User: What chemical problem does this site pose for a binder?

Reply: The target, a dinitrogenase iron-molybdenum cofactor biosynthesis domain-containing protein from a Bacteroidota bacterium, presents a helix beside a lysine-rich stretch of strands and loops. A binder has to cover exposed hydrophobic side chains while accommodating the charges around them. All structures and binding effects here are computed, not measured.

User: Here is the target: MNSDTRRISTGRIRFALAVNRDGRFEKRHFGDASRFLVYEWDGRQWIFLHEKLNIFREEEENPVHNLPEKGRKIMEYLESSGVDVLVSRQFGGNIRLVHRKFIPVIVSHTDPDEVMHVIGKHIQWIHDELTSRPEAYRLFKIKKGILKFPVKK

And the starting design, a helical 86-residue minibinder: MELTEEERDEKIRDIMEDHLEDFTDLSNDLVNKYMPGSSKDEKFRFKKKYIEEAFELIDGENPLENFVKFLKVKKKFKKDVKKLSQ

Computed backbone of the complex, before any changes:
């Protein structure tokens, strides 16, 4: 986290998009995604960095024992790549862990390009959240062409 | 058959969301137009309070009343941002 503060202060923000094999958003929560597309907003445009296979996708899930551990492993995996924002159609019960490490963005779209266009238009809301929230991030939602968020607690 | 009060409110909320989308795009265009010497942070801080108020109104319990208030927020934003260039 602290190693990424310098990148964020210069407007560079890294996003992991939870997608299936055809590159569209995974319908279920991010732990079911086949891979994560890692993009960076460099202050003015999107740069594709790489993809990361979800090597934990097929680990057994046990509601009591494995759910938080699988999600934790995935988050550590993404955190090691400097990811700031996790974009998915669902977060499920993992949201309590996710929002402490990443800005969670829920989408209803299936096409990453549409989502990235909307985020790029409103990137300063993401930047503001990253720089102003020390404990846990708010849950953002892409709906139509807007980036929705809860206004003040 | 007539719409229930809940169904009518949802339709109004959908319309408000379309207008909010237009407003967020417009707000970006207007701060760029009338605050050309300002930093990205200054432009954002200026529009932030208006956009946040608009979001709060759209998710409120009285959609029709709040839509009227939203239109007033939009009108006030347009007036206020133009003053920055004058």

With that as the baseline, what does K48R do?

Reply: It is predicted to be deleterious. Like the binder's Lys48, arginine lies against target Trp125 and forms a salt bridge with Asp128. It also brings positive charge near the target's Arg133 and Arg138, so repulsion is a likely cause.

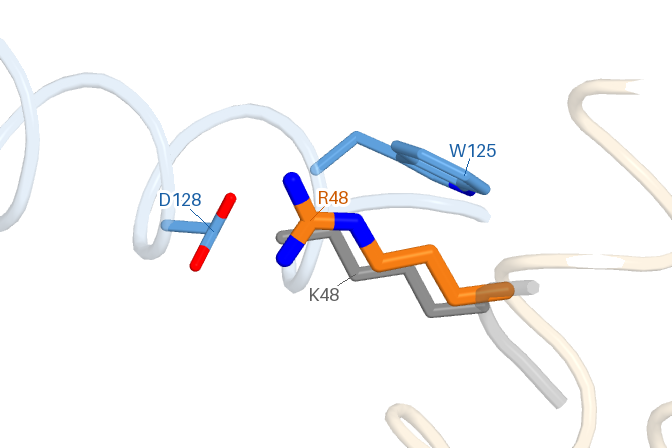
K48R beside target Trp125 and Asp128, with the old side chain gray, the new one orange and target residues blue. These views use one predicted model apiece and draw its polar contacts as dashes; only those that persist from model to model count as bonds in the text.

User: What about E17D/E21R/F44V?

Reply: The modelled interface deteriorates sharply, and the binder can no longer be placed reliably. In the baseline, its Glu17 pairs with target Lys143 and Lys148, Glu21 hydrogen-bonds to the Gly145 backbone, and Phe44 covers Gln124, Trp125 and Asp128. Shortening an acid, reversing a charge and removing a ring could each contribute.

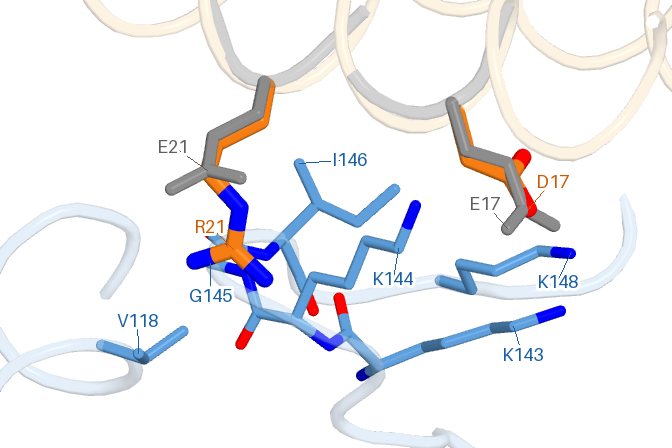
E21R and E17D, laid onto the earlier pose, near target Lys143, Gly145, Ile146 and Lys148.

User: And V81I?

Reply: It is predicted to be neutral. Neither side chain at this position in the binder's third helix makes lasting contact with the target. Valine stays.

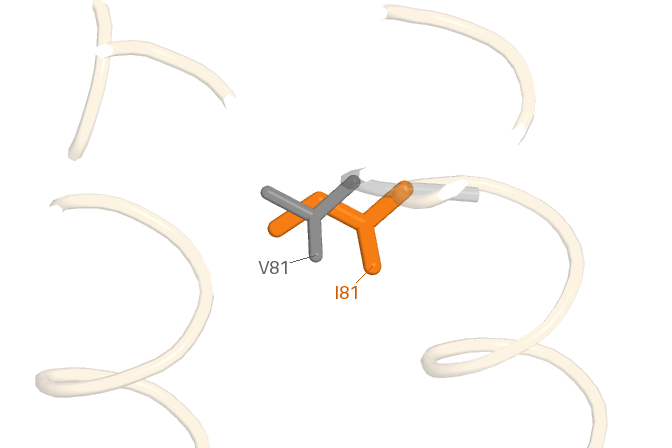
V81I, with no target residue close enough to draw.

User: How does F44T/F55M/E56R fare?

Reply: Computed binding goes down steeply, with no dependable binding arrangement. The binder gives up Phe44 and also Phe55, which rested on target Lys148 and Phe149, while Glu56 only grazed Val151. Losing both rings plausibly removes too much hydrophobic surface, though the mutations cannot be separated.

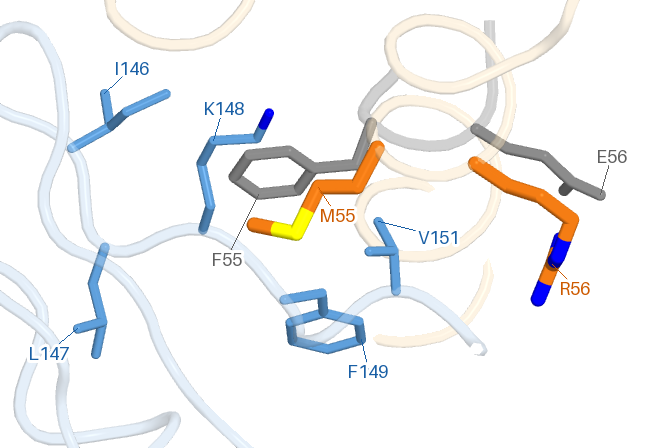
F55M and E56R near target Lys148, Phe149 and Val151.

User: What happens with E17T/F44L?

Reply: It is computed to be highly unfavorable, and the binder's placement is again uncertain. Threonine cannot reproduce Glu17's salt bridges, and leucine lacks the flat face Phe44 offers the target helix. Either could be responsible.

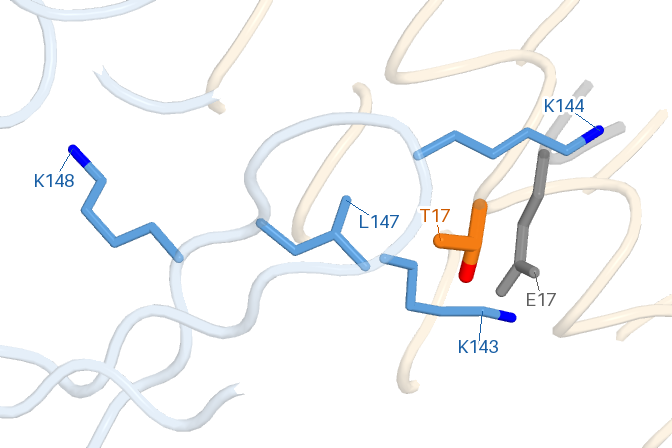
E17T near target Lys143 and Lys148.

User: What does N28D/F55W/L84Q do?

Reply: The modelled interface improves, making this the baseline. In the binder's second helix, Trp55 meets target Ile146 and Lys148, where phenylalanine met Lys148 and Phe149. Binder residue 28 loses its hydrogen bond to the Lys121 backbone, and residue 84 stays out of contact. The larger ring may help, but it cannot be credited alone.

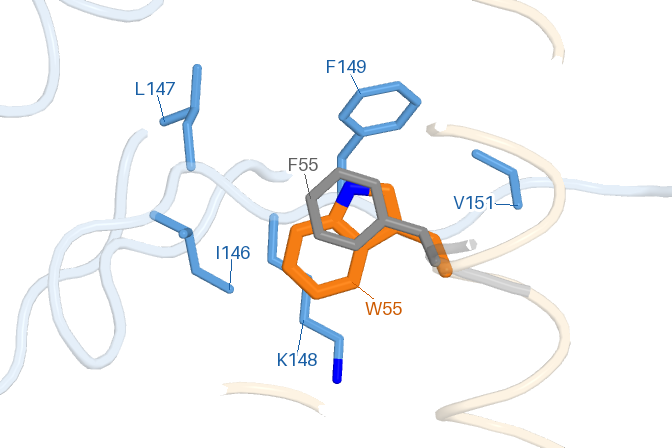
F55W among target Ile146, Lys148 and Phe149.

User: And W55Y?

Reply: Computed binding stays about level. Tyrosine trades the contact with target Ile146 for Phe149, keeps Lys148 and hydrogen-bonds to the Leu147 backbone. Elsewhere, binder Asp14 loses its salt bridge to Lys144. Either ring seems to suit this strand, and tryptophan stays.

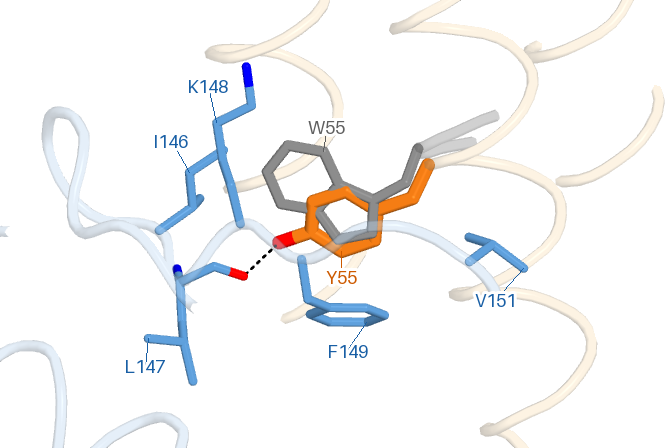
W55Y beside target Leu147, Lys148 and Phe149.

User: What about H19E?

Reply: The modelled interaction gets stronger, and the mutation joins the baseline. Residue 19, in the binder's first helix, has no sustained target contact in either form, but the binder shifts. Its Glu17 gains a salt bridge to target Lys141 and contact with Leu147, and Asp18 pairs with Lys143. The Asp14 bridge to Lys144 and the Glu17 bridge to Lys148 disappear. Any benefit seems indirect.

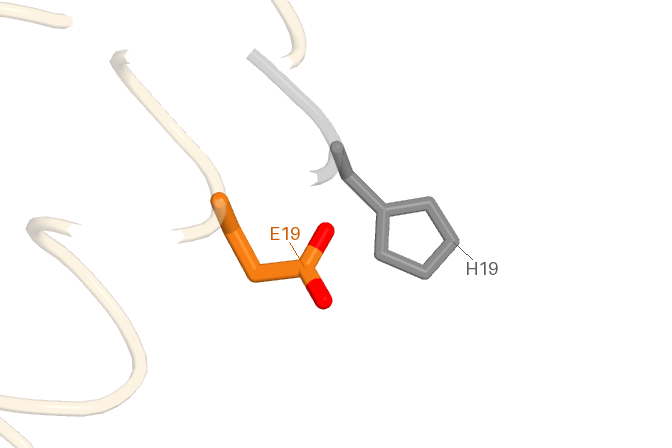
H19E, with no target residue near enough to show.

User: How does E21T/F44S do?

Reply: It is predicted to be severely deleterious, leaving no trustworthy model of the complex. Binder Glu21 lay along target Lys143, Gly145 and Leu147, and Phe44 covered the helix. Short polar replacements probably cannot fill these spaces, though their separate effects are unknown.

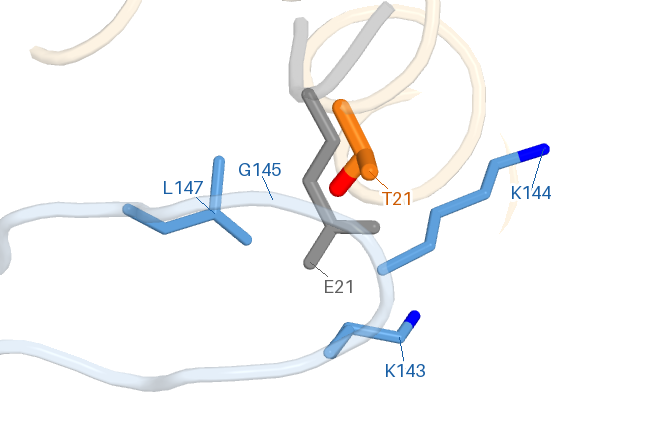
E21T near target Lys143, Gly145 and Leu147.

User: And I51H?

Reply: The modelled interaction gets much weaker. Both side chains at binder position 51 touch target Trp125, so the contacts do not explain it. Perhaps polar histidine is costly to bury where isoleucine fits well.

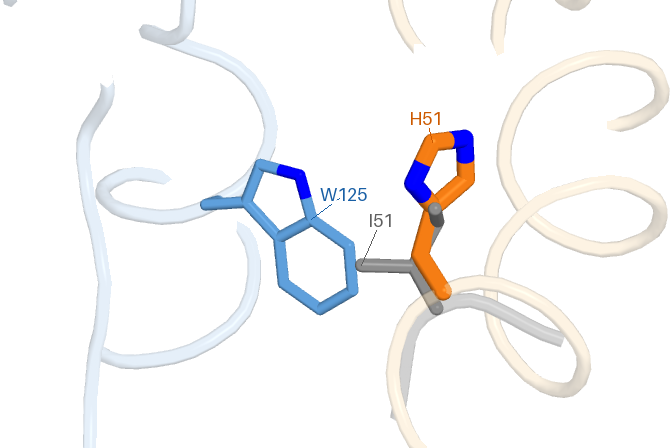
I51H against target Trp125.

User: What comes of E17D/E21G/F44M?

Reply: Computed binding goes down. Binder Asp17 keeps the salt bridge to target Lys141 but loses the one to Lys143, and Gly21 only skims the loop and strand that glutamate covered. Met44 reaches the same residues as phenylalanine, while nearby contacts rearrange. Reduced reach from the first helix may contribute, but no mutation is isolated.

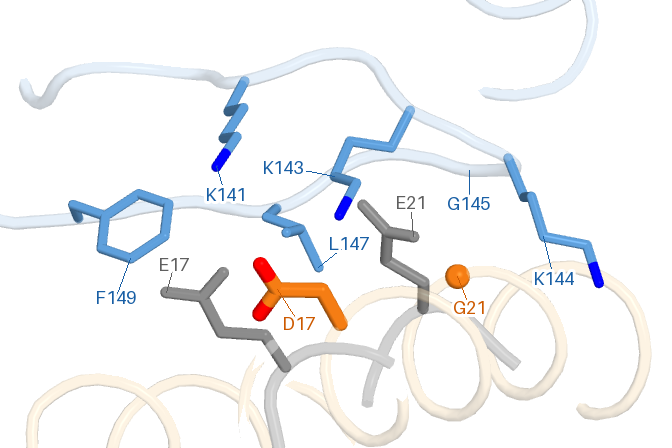
E17D and E21G near target Lys141, Lys143, Gly145 and Leu147.

User: What about E17Q/K40L/F44W?

Reply: The modelled interface deteriorates greatly. Neutral Gln17 on the binder touches target Leu147 and Phe149 but forfeits the bridges to Lys141 and Lys143. Leu40 loses lysine's faint contact with Gln124. Trp44 keeps phenylalanine's partners, while binder Glu52 loses its bridge to Lys148. Lost charge pairing, extra bulk or both may be at fault.

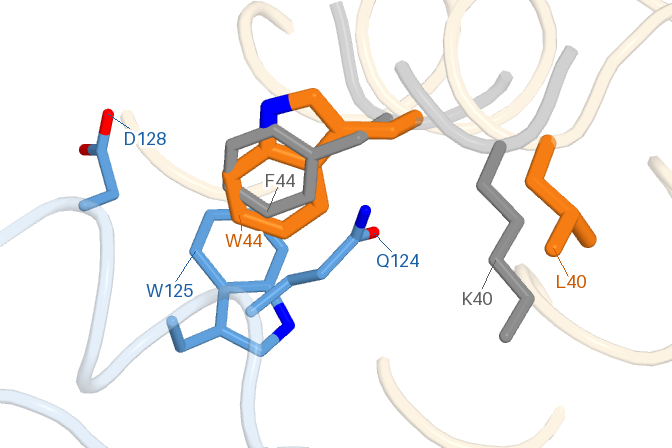
F44W and K40L near target Gln124, Trp125 and Asp128.

User: And T24L/K40E?

Reply: The pair is predicted to be beneficial and enters the baseline. Binder Thr24 only brushed target His122 and Ile146, whereas leucine settles against His122 and Trp125, plausibly burying more ring surface. Residue 40 remains at the fringe near Gln124. Some contacts elsewhere lapse, including binder Glu52 with Trp125.

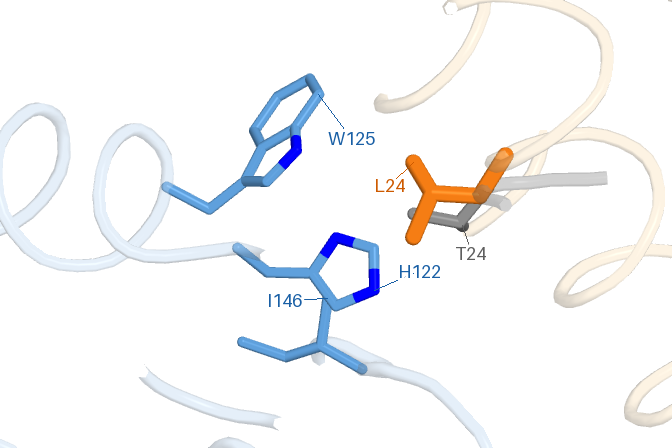
T24L beside target His122, Trp125 and Ile146.

User: What does W55A do?

Reply: It is computed to be strongly unfavorable. Binder Trp55 now spans target Trp125, Ile146, Leu147 and Lys148, and hydrogen-bonds to the Ile146 backbone. Alanine scarcely reaches Lys148 and Phe149, and binder Asp25 loses its bridge to Lys121 as contacts rearrange. With tyrosine tolerated earlier, this suggests a need for a large ring.

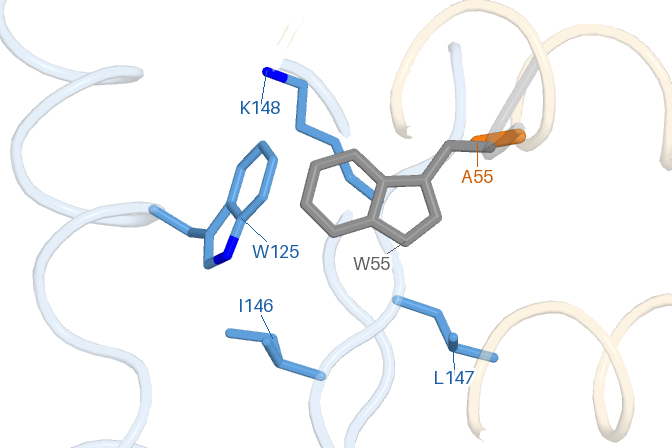
W55A near target Trp125, Ile146, Leu147 and Lys148.

User: How about E19H/E40K?

Reply: Together these reversions are predicted to be neutral, so the baseline stands. Binder residue 19 stays out of contact, and residue 40 still just grazes target Gln124. This points to Leu24 as the useful half of T24L/K40E and suggests Glu19 is dispensable here, unless the reversions offset each other.

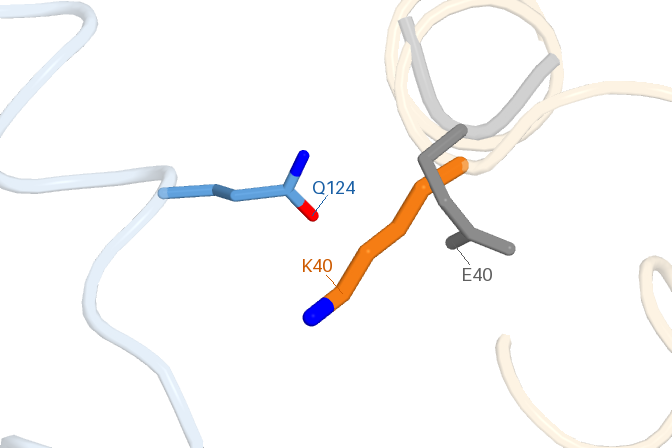
E40K near target Gln124.

User: And F44T?

Reply: Computed binding falls drastically, and no reliable placement remains. Here the loss of binder Phe44 is isolated. Small, polar threonine presumably cannot replace the ring lying across target Gln124, Trp125 and Asp128, which may also help explain the earlier variants with small residues here.

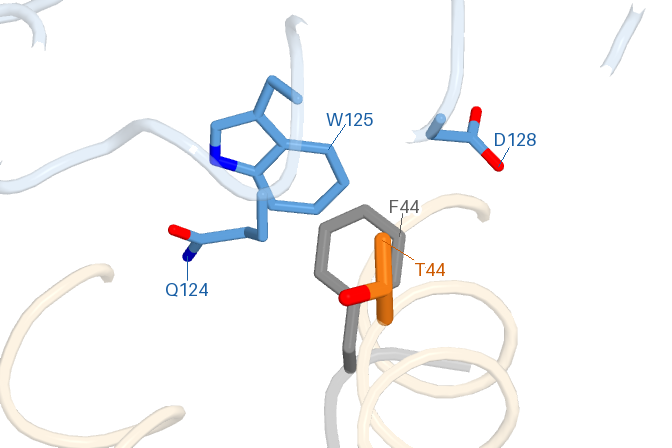
F44T near target Gln124, Trp125 and Asp128.

User: Which design comes out best overall?

Reply: The one carrying H19E/T24L/N28D/K40E/F55W/L84Q. Its interface is confidently modelled, and its predicted binding is far better than the starting design's.

Its sequence is: MELTEEERDEKIRDIMEDELEDFLDLSDDLVNKYMPGSSEDEKFRFKKKYIEEAWELIDGENPLENFVKFLKVKKKFKKDVKKQSQ

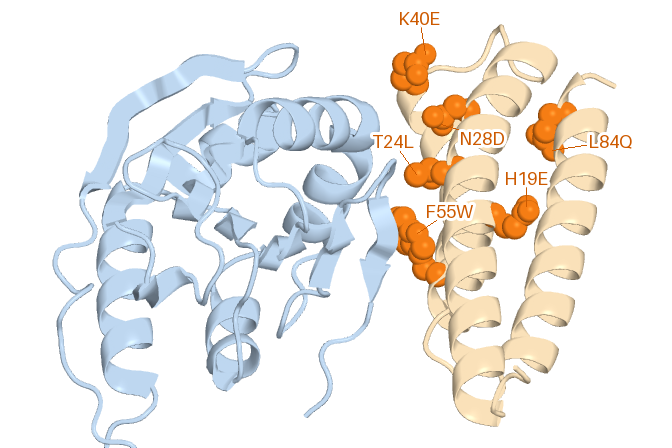
The final complex, with the target pale blue, the binder pale orange and side chains that differ from the start as orange spheres.

User: So what does this target want from a binder?

Reply: The predictions favor hydrophobic cover around target Trp125, supplied by binder Leu24, Phe44 and Ile51, and a large aromatic at binder position 55, tryptophan or tyrosine, against the strand from Ile146 to Phe149.

Around that core, they favor acids facing the target's lysines: binder Glu17 and Asp18 toward Lys141 and Lys143, and Asp25 toward Lys121, with Glu21 reaching the Gly145 backbone. That advice is less certain, because Glu17 and Glu21 change only alongside Phe44, and the others are never mutated. Target Asp128 is better paired with lysine than arginine at binder position 48.

On the binder, the predictions argue against small residues at 44 or 55, histidine at 51, and positive charge reaching toward target Arg133 and Arg138.